Mutating an antibody Fv against a DUF2442 domain-containing protein

The surface that this antibody covered on its target, a DUF2442 domain-containing protein, had three parts. One was a glycine-rich loop with a proline near one end and a tryptophan at the other. Another was an acidic stretch of loop and helix that also carried two tryptophans and a methionine. The third was a mixed patch of aliphatic and polar side chains from strands and their adjoining loops.

Target sequence: MGKLNIDIVATPVFNNNVCIDLLFEDGTRFYDKDHGIDFDLVIKEGPGGGWPNIDLRGSKEEVRAWLEANEWEDIDWMMEDWEE

Starting antibody: VH: QVQLVQSGAEVKKPGASVKVSCKASGYTFTDSFTNWMRQAPGQGLEWMGWIFSYDGRTTYADKFQGRVTFTLDTSISTAYMELSRLRSDDTAVYYCARKGEEGYGSAYWGQGTLVTVSS VL: DVVMTQSPLSLPVTLGQPASISCRSSQGPKHPLLRRYRHWYLQKPGQSPQLLIYLLSNRFSGVPDRFSGSGSGTDFTLKISRVEAEDVGVYYCMQILKFRLTFGQGTKLEIK

Structure prediction before any mutation:
């Protein structure tokens, strides 16, 4: 189990000041599907404005599969930042 | 109108520290990034890092890690950049920049603060 | 580390003629939506930098429509359809990747 830090185009969803989900531009949410992974909100918007930074948490294989399913590119390069 | 006003020019000796202030006006100071850049004479822009005013979180460019510190005083809408162990090649104009309420990127820049490091 | 290569570094242009400045990053964001976060700045002589183009192709407030931006992958371009005397200065591209900002080296535009 480990983590991968990414920027993501989404809106954090809060309940009682706790981030519980991400809302994507197409109206779907991170937890609409069981991906076998979780996320933690690292910062609610990036330094250029607009989008959050998150840690994806899970197995390396599950996080990689999520990236593949969600239009991410150069995934081998992305996974170089994987932290156990 | 968003305005960023920086502290005045400074002359320092090698080994000293400098602290540059950046006061924001014209919108809410919280929930925004303040980026710090510098520009040596005749050179291009160099990013030093940012501080997020919501929680004080910082990121420093690798070149400055260990020598630079960003701080905030939210009561007066002011960000600070302190650079320690100054060298002559730290002579530059230092800028703060922030996004606007409606825009993205660093849309509003301070006027710049010249820091001269000479023996 | 991301390396931004801006071309050309010096751009002498005749008044009224078009100009084009390109940037290439050694690494870009690995999602199509994130690649929009690329910006252009102009630093006129004796002034602070000012935002020209944000989100790849959007003109900032007050920027004339003769300025346009575009890009794909790791490459992005600023075009000026007809250069005017007020366009003189140094142009910088900028990319954000993993919280870090990287500027190009600058392109000095001059009227020849």
């Amino acid at each position: 189990m480990g983590k991968l830090n990414i920027d993501i185009v989404a809106t954090p969803v809060f309940n009682n000041n706790v981030c519980i989900d991400l809302l994507f531009e197409d109206g779907t949410r991170f937890y609409d599907k069981d991906h076998g992974i979780d996320f933690d909100l690292v910062i609610k918007e990036g330094p250029g404005g607009g989008w959050p930074n998150i840690d994806l948490r899970g197995s390396k294989e599950e996080v990689r599969a999520w990236l593949e399913a969600n239009e991410w590119e150069d995934i081998d390069w992305m996974m170089e930042d994987w932290e156990e | 109108q968003v305005q960023l006003v920086q502290s005045g020019a400074e002359v320092k000796k090698p080994g000293a520290s400098v602290k540059v202030s950046c006061k924001a006006s014209g919108y809410t100071f919280t929930d925004s990034f303040t980026n710090w850049m510098r520009q040596a004479p005749g050179q291009g822009l160099e990013w030093m890092g940012w501080i997020f005013s919501y929680d004080g979180r910082t990121t420093y460019a690798d070149k400055f890690q260990g020598r630079v510190t960003f701080t905030l005083d939210t009561s007066i809408s002011t960000a600070y950049m302190e650079l320690s162990r100054l060298r002559s090649d730290d002579t530059a104009v230092y800028y703060c920049a922030r996004k606007g309420e409606e825009g993205y990127g660093s849309a509003y820049w301070g006027q710049g603060t010249l820091v001269t490091v000479s023996s | 580390d991301v390396v931004m290569t801006q071309s050309p570094l010096s751009l002498p242009v005749t008044l009224g003629q078009p100009a084009s400045i390109s940037c290439r990053s050694s690494q870009g964001p690995k999602h199509p939506l994130l690649r929009r976060y690329r910006h252009w700045y102009l630093q006129k002589p004796g002034q602070s930098p000012q935002l020209l183009i944000y989100l790849l192709s959007n003109r900032f407030s007050g920027v004339p429509d003769r300025f346009s931006g575009s890009g794909s992958g790791t490459d992005f371009t600023l075009k000026i359809s007809r250069v005017e005397a007020e366009d003189v200065g140094v142009y910088y591209c900028m990319q954000i990747l993993k919280f870090r900002l990287t500027f190009g080296q600058g392109t000095k535009l001059e009227i020849k």

All structures and binding effects described here came from computation, not from measurement. Numbering runs sequentially along each chain and follows no antibody scheme. Antibody residues are marked VH or VL, and unmarked residues belong to the target.

In the starting model, VH Phe33, VH Trp50 and VL Phe99 gathered around Pro47 of the glycine-rich loop, while CDR-L1 and CDR-L3 brought lysines and arginines to Glu25, Glu73, Asp74 and Asp81. Each candidate carried one mutation and was compared with the parent sequence, meaning the best design up to that point.

1. VL L101P changed a CDR-L3 leucine that had no steady contact with the target. The prediction was that it reduced binding, so the parent sequence was kept. The candidate could not be placed on the target with confidence. Proline restricts the backbone and removes an amide hydrogen, so it may have distorted the loop, but no contacts were available to confirm this.

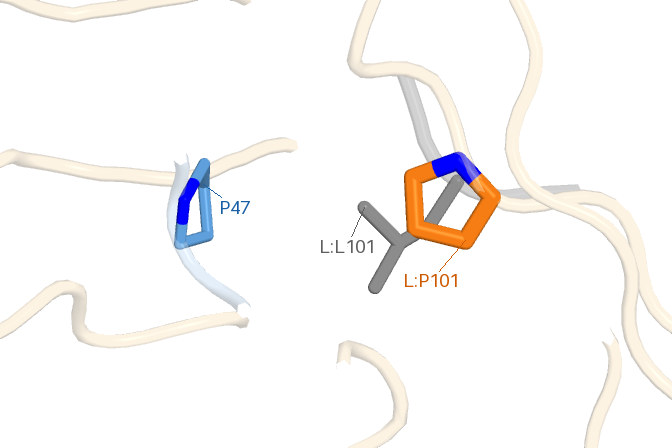
VL L101P is shown near Pro47, with the old side chain in gray, the new one in orange and the target in blue. Each close-up shows one of several predicted models, with close polar atoms joined by dashes; only those that persist from model to model count as bonds in the text.

2. VL F99L replaced a CDR-L3 phenylalanine that lay against Ile43, Pro47 and Asn53. When binding was assessed, the candidate was predicted to bind far more strongly, and it became the parent sequence. Leucine kept all three contacts. Elsewhere, VL Arg36 reached Trp51 and VL His39 formed a hydrogen bond to the Gly48 backbone, while VH Asp31 lost its salt bridge to Lys44 and VH Phe52 left Ile43. The smaller hydrophobic side chain probably let VL settle closer to the glycine-rich loop.

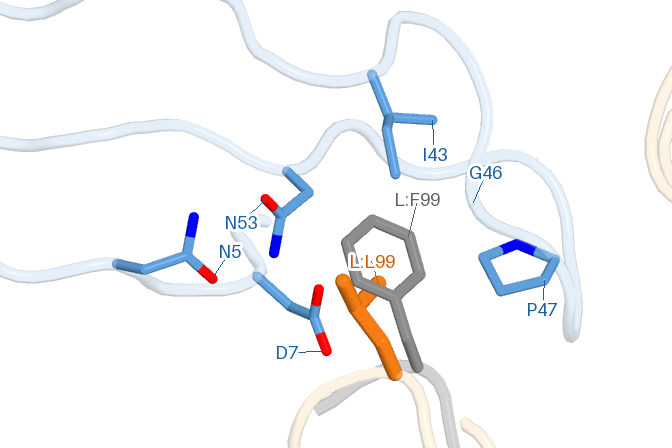
VL F99L is shown with target residues including Ile43, Pro47 and Asn53.

3. VL R36F removed a CDR-L1 arginine that formed a salt bridge with Glu25 and rested on Trp51. The computed call was that binding went sharply down, and the mutation was dropped. Phenylalanine only grazed Trp51 and had no charge to offer Glu25. Arginine can pair with a carboxylate while lying along an aromatic ring, and this site appeared to reward that combination.

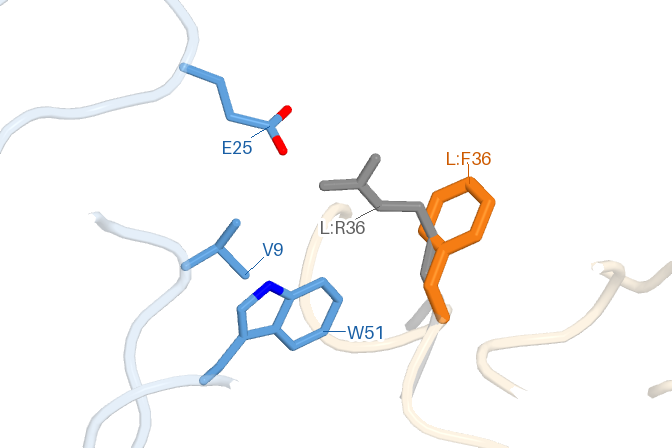
VL R36F appears beside the target's Val9, Glu25 and Trp51.

4. VH F52Y added a hydroxyl to a CDR-H2 phenylalanine that no longer touched the target consistently. Predicted affinity improved, and this candidate became the parent sequence, carrying VL F99L with it. The tyrosine lay against Ile43, restoring a contact seen in the starting model. Its hydroxyl showed no hydrogen bond to the target, so the gain may have come from a better seating of the ring.

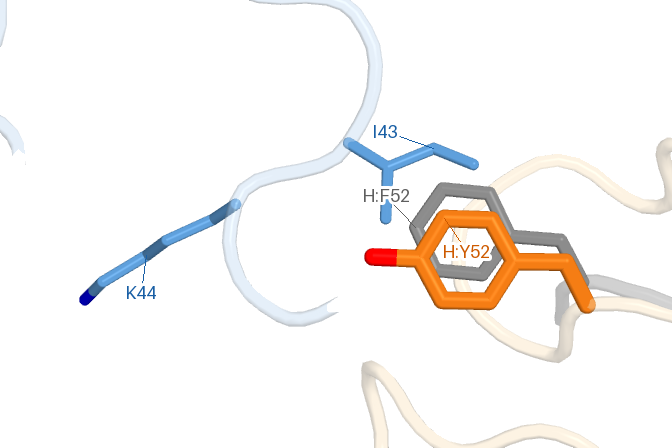
VH F52Y is drawn with Ile43 and Lys44 of the target.

5. VL I96S put a small polar residue in place of a CDR-L3 isoleucine that sat against Gly48. The prediction was greatly reduced binding, and the isoleucine stayed. No reliable model of the complex emerged. Because glycine has no side chain, a partner must supply the bulk for close packing, and serine plausibly offered too little nonpolar surface.

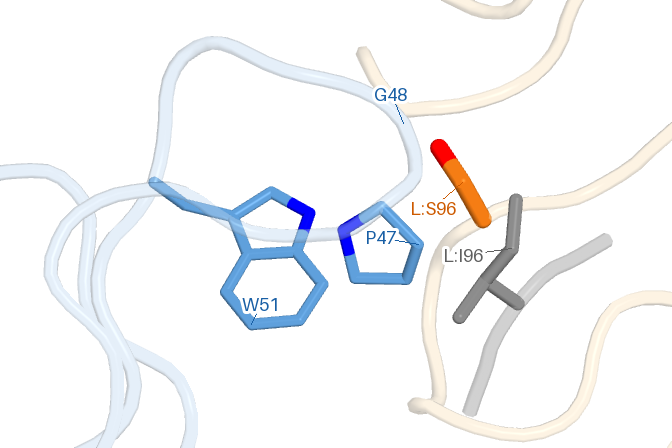
VL I96S is shown with the target's Pro47, Gly48 and Trp51.

6. VL L33F enlarged a CDR-L1 leucine that touched Val9. The candidate was expected to bind far less strongly than the parent sequence and was set aside. Its position on the target was uncertain, leaving no contacts to interpret. One possibility is that a rigid ring did not fit where the smaller, branched leucine had.

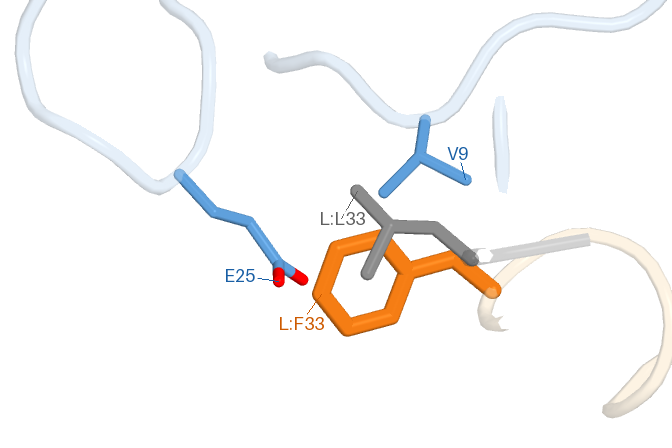
VL L33F appears near Val9 and Glu25 of the target.

7. VL R36Q exchanged the arginine that spanned Glu25 and Trp51 for a neutral polar residue. Computed binding was down, so the parent sequence stood. Glutamine made no lasting contact with the target, and neighboring VL Tyr37 lost its contact with Gly48. With both an aromatic ring and an amide falling short here, the charge and reach of arginine seemed to be what mattered.

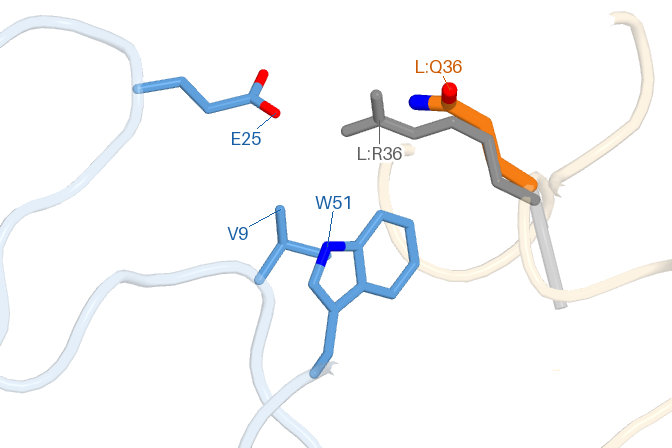
VL R36Q is drawn with the target's Val9, Glu25 and Trp51.

8. VL K30F altered a CDR-L1 lysine that formed a salt bridge with Asp74, lay against Asp74, Trp77 and Met78, and shared a backbone-to-backbone hydrogen bond with Glu73. Predicted affinity declined, and the mutation was not kept. Phenylalanine preserved the backbone bond and the packing and added Trp72, but the salt bridge was gone. VL Lys98 came off Trp77, although new contacts formed elsewhere, including VL Pro32 with Glu73. A ring pressed against Trp72 may have shifted the VL loops unfavorably.

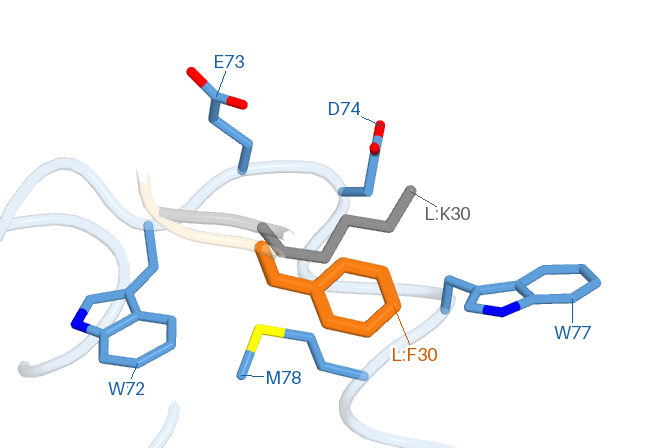
VL K30F is shown among the target's Trp72, Glu73, Asp74, Trp77 and Met78.

9. VL K30N replaced the same lysine, the partner of Asp74, with a short amide. It was predicted to reduce binding greatly, and the parent sequence was unchanged. Asparagine held the backbone bond to Glu73 and touched Trp72, Trp77 and Met78, but no longer reached Asp74. A polar amide among these largely nonpolar side chains probably shed water without gaining hydrogen bonds in return.

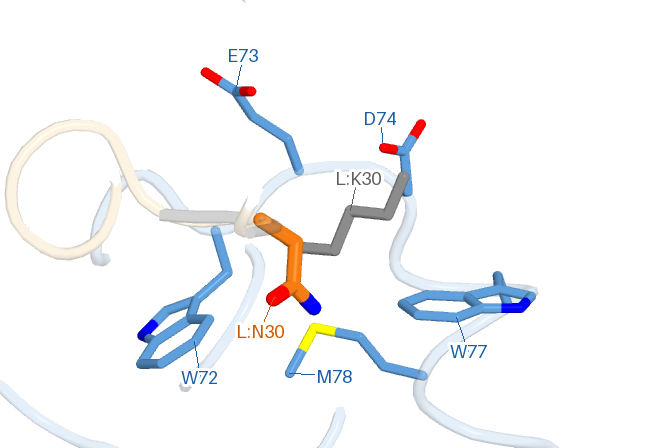
VL K30N appears with Trp72, Glu73, Asp74, Trp77 and Met78 of the target.

10. VL K30Y placed a tyrosine where the lysine had met Asp74, Trp77 and Met78. This candidate was modelled as binding less strongly than the parent sequence and was not carried forward. Tyrosine kept the Glu73 backbone bond and leaned on Trp72, Asp74 and Met78. Much the same surrounding changes followed as with phenylalanine, including the loss of Trp77 by VL Lys98, which suggested that the two rings disturbed the site in a similar way.

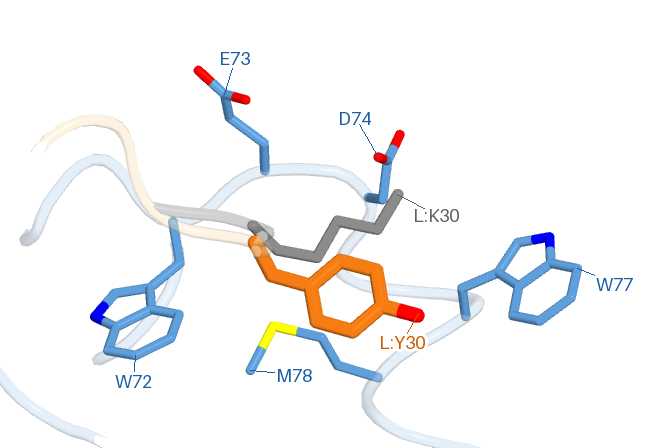
VL K30Y is drawn beside the target's Trp72, Glu73, Asp74, Trp77 and Met78.

11. VL P29R introduced a positive charge at a CDR-L1 proline that had no stable contact with the target. The predicted call was that binding fell steeply, so the proline remained. The arginine touched Asp74, but VL Lys30 lost both its packing and its salt bridge there, and VH Tyr52 left Ile43. The proline may have been holding the loop in shape, a role that needs no direct contact.

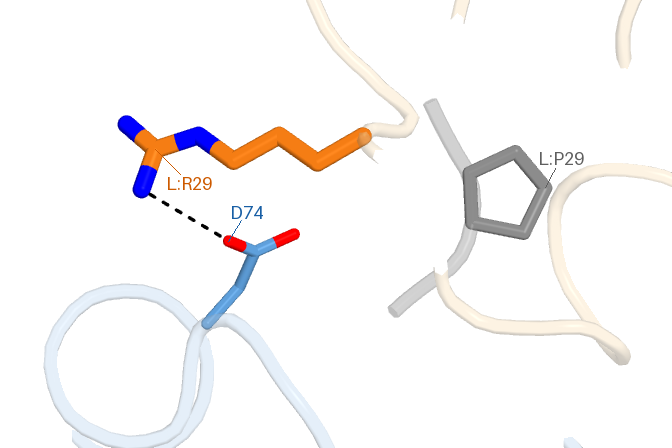
VL P29R is shown with the target's Asp74, with the earlier antibody overlaid on the new pose.

12. VL Q27W swapped a CDR-L1 glutamine that rested on Trp77 for tryptophan. Computed affinity showed a large decline from the parent sequence, which was retained. No trustworthy arrangement of the complex was found, so the cause remained open. Two tryptophans can pack well together, but there may have been too little room for that here.

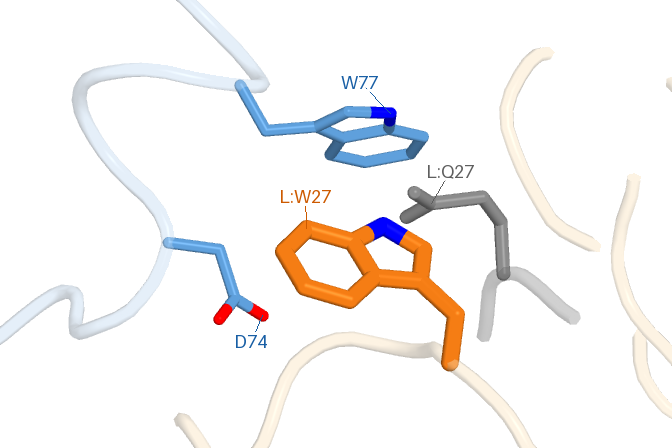
VL Q27W appears next to Asp74 and Trp77 of the target.

13. VL K30G removed the lysine side chain that paired with Asp74 and lay on Trp77 and Met78. The prediction was enhanced binding, and the candidate became the parent sequence, with VL F99L and VH F52Y still in place. Glycine kept only the backbone bond to Glu73. VL Pro32 now met Glu73 and VH Tyr104 met Gly49 and Gly50, while VH Lys99 lost a salt bridge to Glu45 and VL Leu34 left Ile8 and Val9. The Asp74 salt bridge was evidently dispensable, so its loss alone could not explain the earlier results here. Glycine may have let the backbone fit more easily while putting no side chain against Trp72.

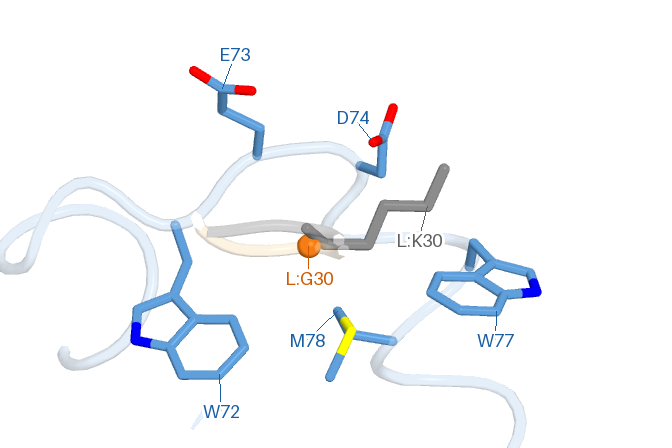
VL K30G is shown with the target's Trp72, Glu73, Asp74, Trp77 and Met78.

14. VL G30W put the largest side chain on that glycine, whose only contact was the backbone bond to Glu73. The candidate was predicted to bind far less strongly, and glycine was kept. Tryptophan retained the bond and spread over Trp72, Glu73, Asp74 and Met78. VH Trp50 and VH Lys99 gained contacts, but VH Tyr52 lost Ile43 and VL Tyr37 lost Asp7 and Gly48. Every unfavorable replacement at this position had touched Trp72, consistent with crowding that unsettled the wider interface.

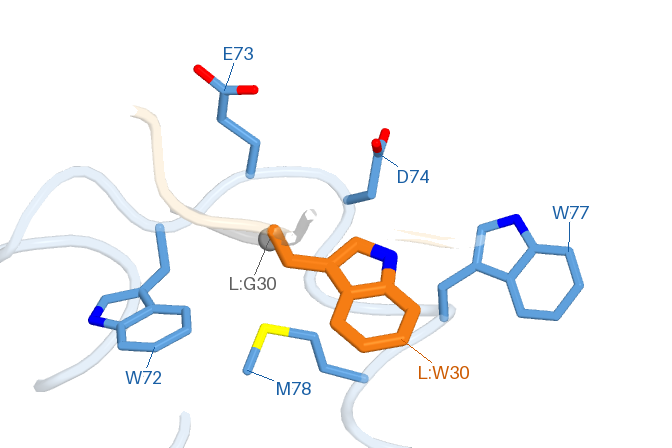
VL G30W is drawn among Trp72, Glu73, Asp74, Trp77 and Met78 of the target.

15. VL I96E brought a negative charge to the CDR-L3 position where isoleucine lay against Gly48. Predicted binding was down by a wide margin, and the mutation was discarded. Glutamate touched Gly46 and Pro47 and hydrogen-bonded to the Gly48 backbone. VH Asn35 and VH Lys99 gained polar contacts, but VH Tyr104 lost Gly49 and Gly50, and VL Tyr37 lost Gly48. The new bonds probably did not repay the cost of burying a carboxylate. Together with the serine result, this pointed to a need for a hydrophobic side chain.

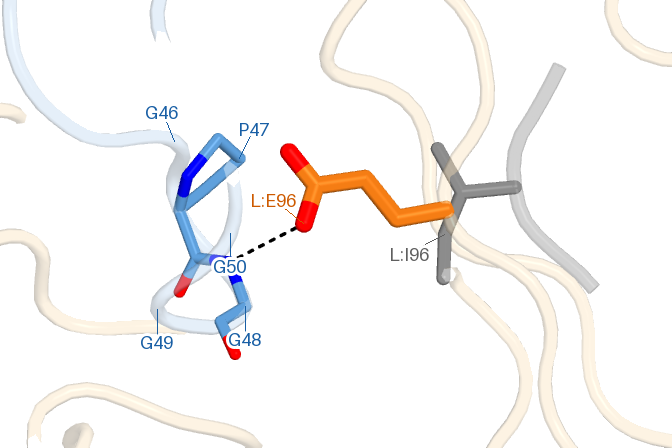
VL I96E appears along the target loop from Gly46 to Gly50.

16. VH W50F shrank a CDR-H2 tryptophan that lay against Pro47. Expected affinity declined from that of the parent sequence, so tryptophan stayed. Phenylalanine still touched Pro47, and several contacts formed elsewhere, including the salt bridge from VH Lys99 to Glu45, while VL Tyr37 lost Asp7. These changes did not clearly explain the result, though the broader indole ring may have covered the proline better.

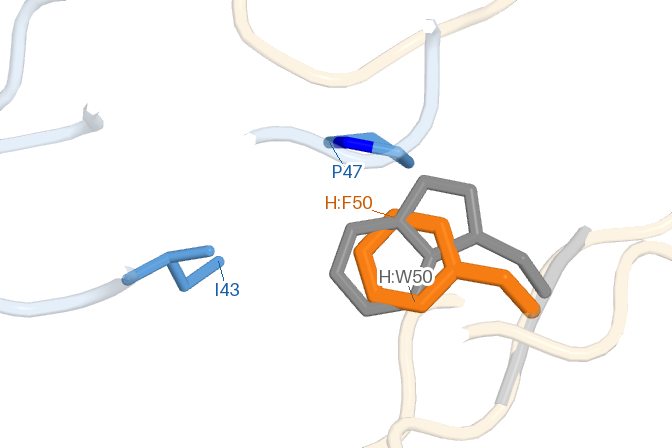
VH W50F is shown beside the target's Ile43 and Pro47.

17. VH Y104R replaced a CDR-H3 tyrosine that lay over Gly49 and Gly50. The prediction was essentially no effect on binding, and the parent sequence was left as it was. Arginine touched Gly49 alone. Both side chains have flat groups that can rest on exposed backbone, which may be why either served.

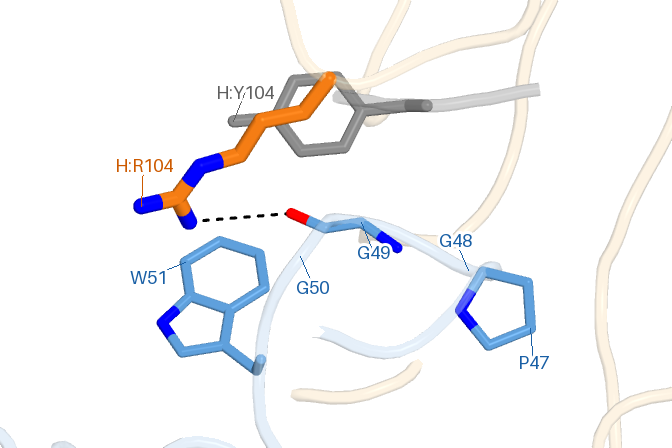
VH Y104R is drawn with the target loop from Pro47 to Trp51.

18. VL K98N shortened a CDR-L3 lysine that formed a salt bridge with Asp81, hydrogen-bonded to the Trp77 backbone and lay along Trp77, Met78 and Asp81. The candidate was computed to bind far less strongly than the parent sequence and was rejected. Asparagine lost all of those contacts and made only a hydrogen bond from its own backbone to Asp7. It probably lacked both the length to cover this helical surface and the charge to pair with Asp81.

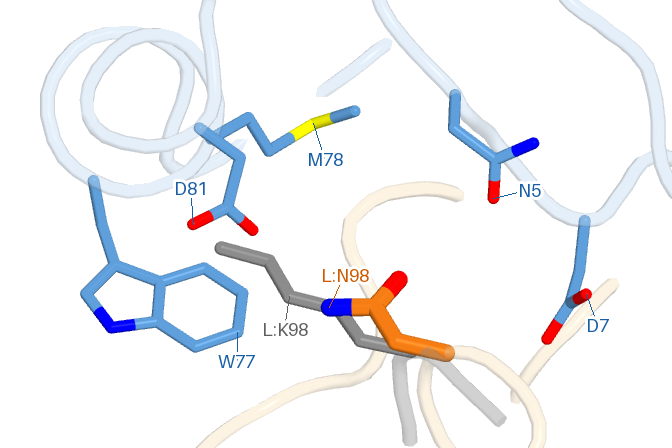
VL K98N appears with the target's Asn5, Asp7, Trp77, Met78 and Asp81.

The best design overall combined VL F99L, VH F52Y and VL K30G. It was predicted to bind far better than the starting antibody, and its interface was modelled with confidence.

Final antibody: VH: QVQLVQSGAEVKKPGASVKVSCKASGYTFTDSFTNWMRQAPGQGLEWMGWIYSYDGRTTYADKFQGRVTFTLDTSISTAYMELSRLRSDDTAVYYCARKGEEGYGSAYWGQGTLVTVSS VL: DVVMTQSPLSLPVTLGQPASISCRSSQGPGHPLLRRYRHWYLQKPGQSPQLLIYLLSNRFSGVPDRFSGSGSGTDFTLKISRVEAEDVGVYYCMQILKLRLTFGQGTKLEIK

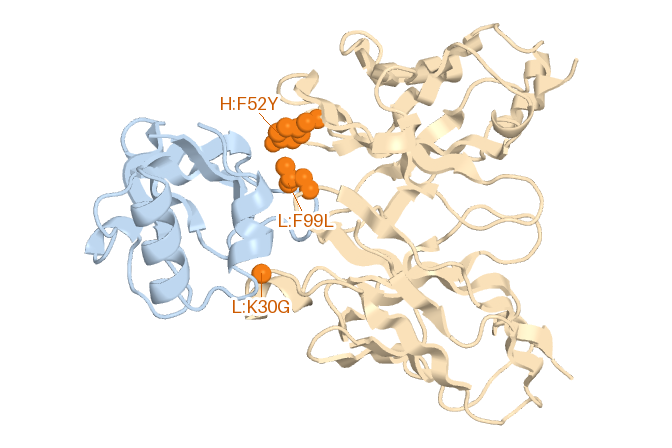
The whole final complex is shown with the target in pale blue, the antibody in pale orange and the residues changed by VL F99L, VH F52Y and VL K30G as orange spheres.

Around the glycine-rich loop, the predictions favored nonpolar side chains of well-matched size: leucine over phenylalanine at VL 99 and tryptophan over phenylalanine at VH 50, both against Pro47, and isoleucine at VL 96 against Gly48. Nearby, they preferred tyrosine at VH 52 on Ile43, while VH 104 accepted either tyrosine or arginine. Among the acidic residues, they favored long, positively charged side chains that also packed against a tryptophan, namely VL Arg36 at Glu25 and Trp51, and VL Lys98 at Asp81 and Trp77. VL 30 was the exception, where glycine and a backbone hydrogen bond to Glu73 did better than lysine with its salt bridge.

The predictions disfavored neutral replacements at VL 36 and VL 98, polar or acidic residues at VL 96, aromatic bulk at VL 27, VL 30 and VL 33, and asparagine at VL 30. They also went against replacing VL Pro29 with arginine or adding a proline at VL 101, although neither original residue touched the target steadily. Across this surface, they appeared to reward a close fit of the antibody loops more than additional contacts.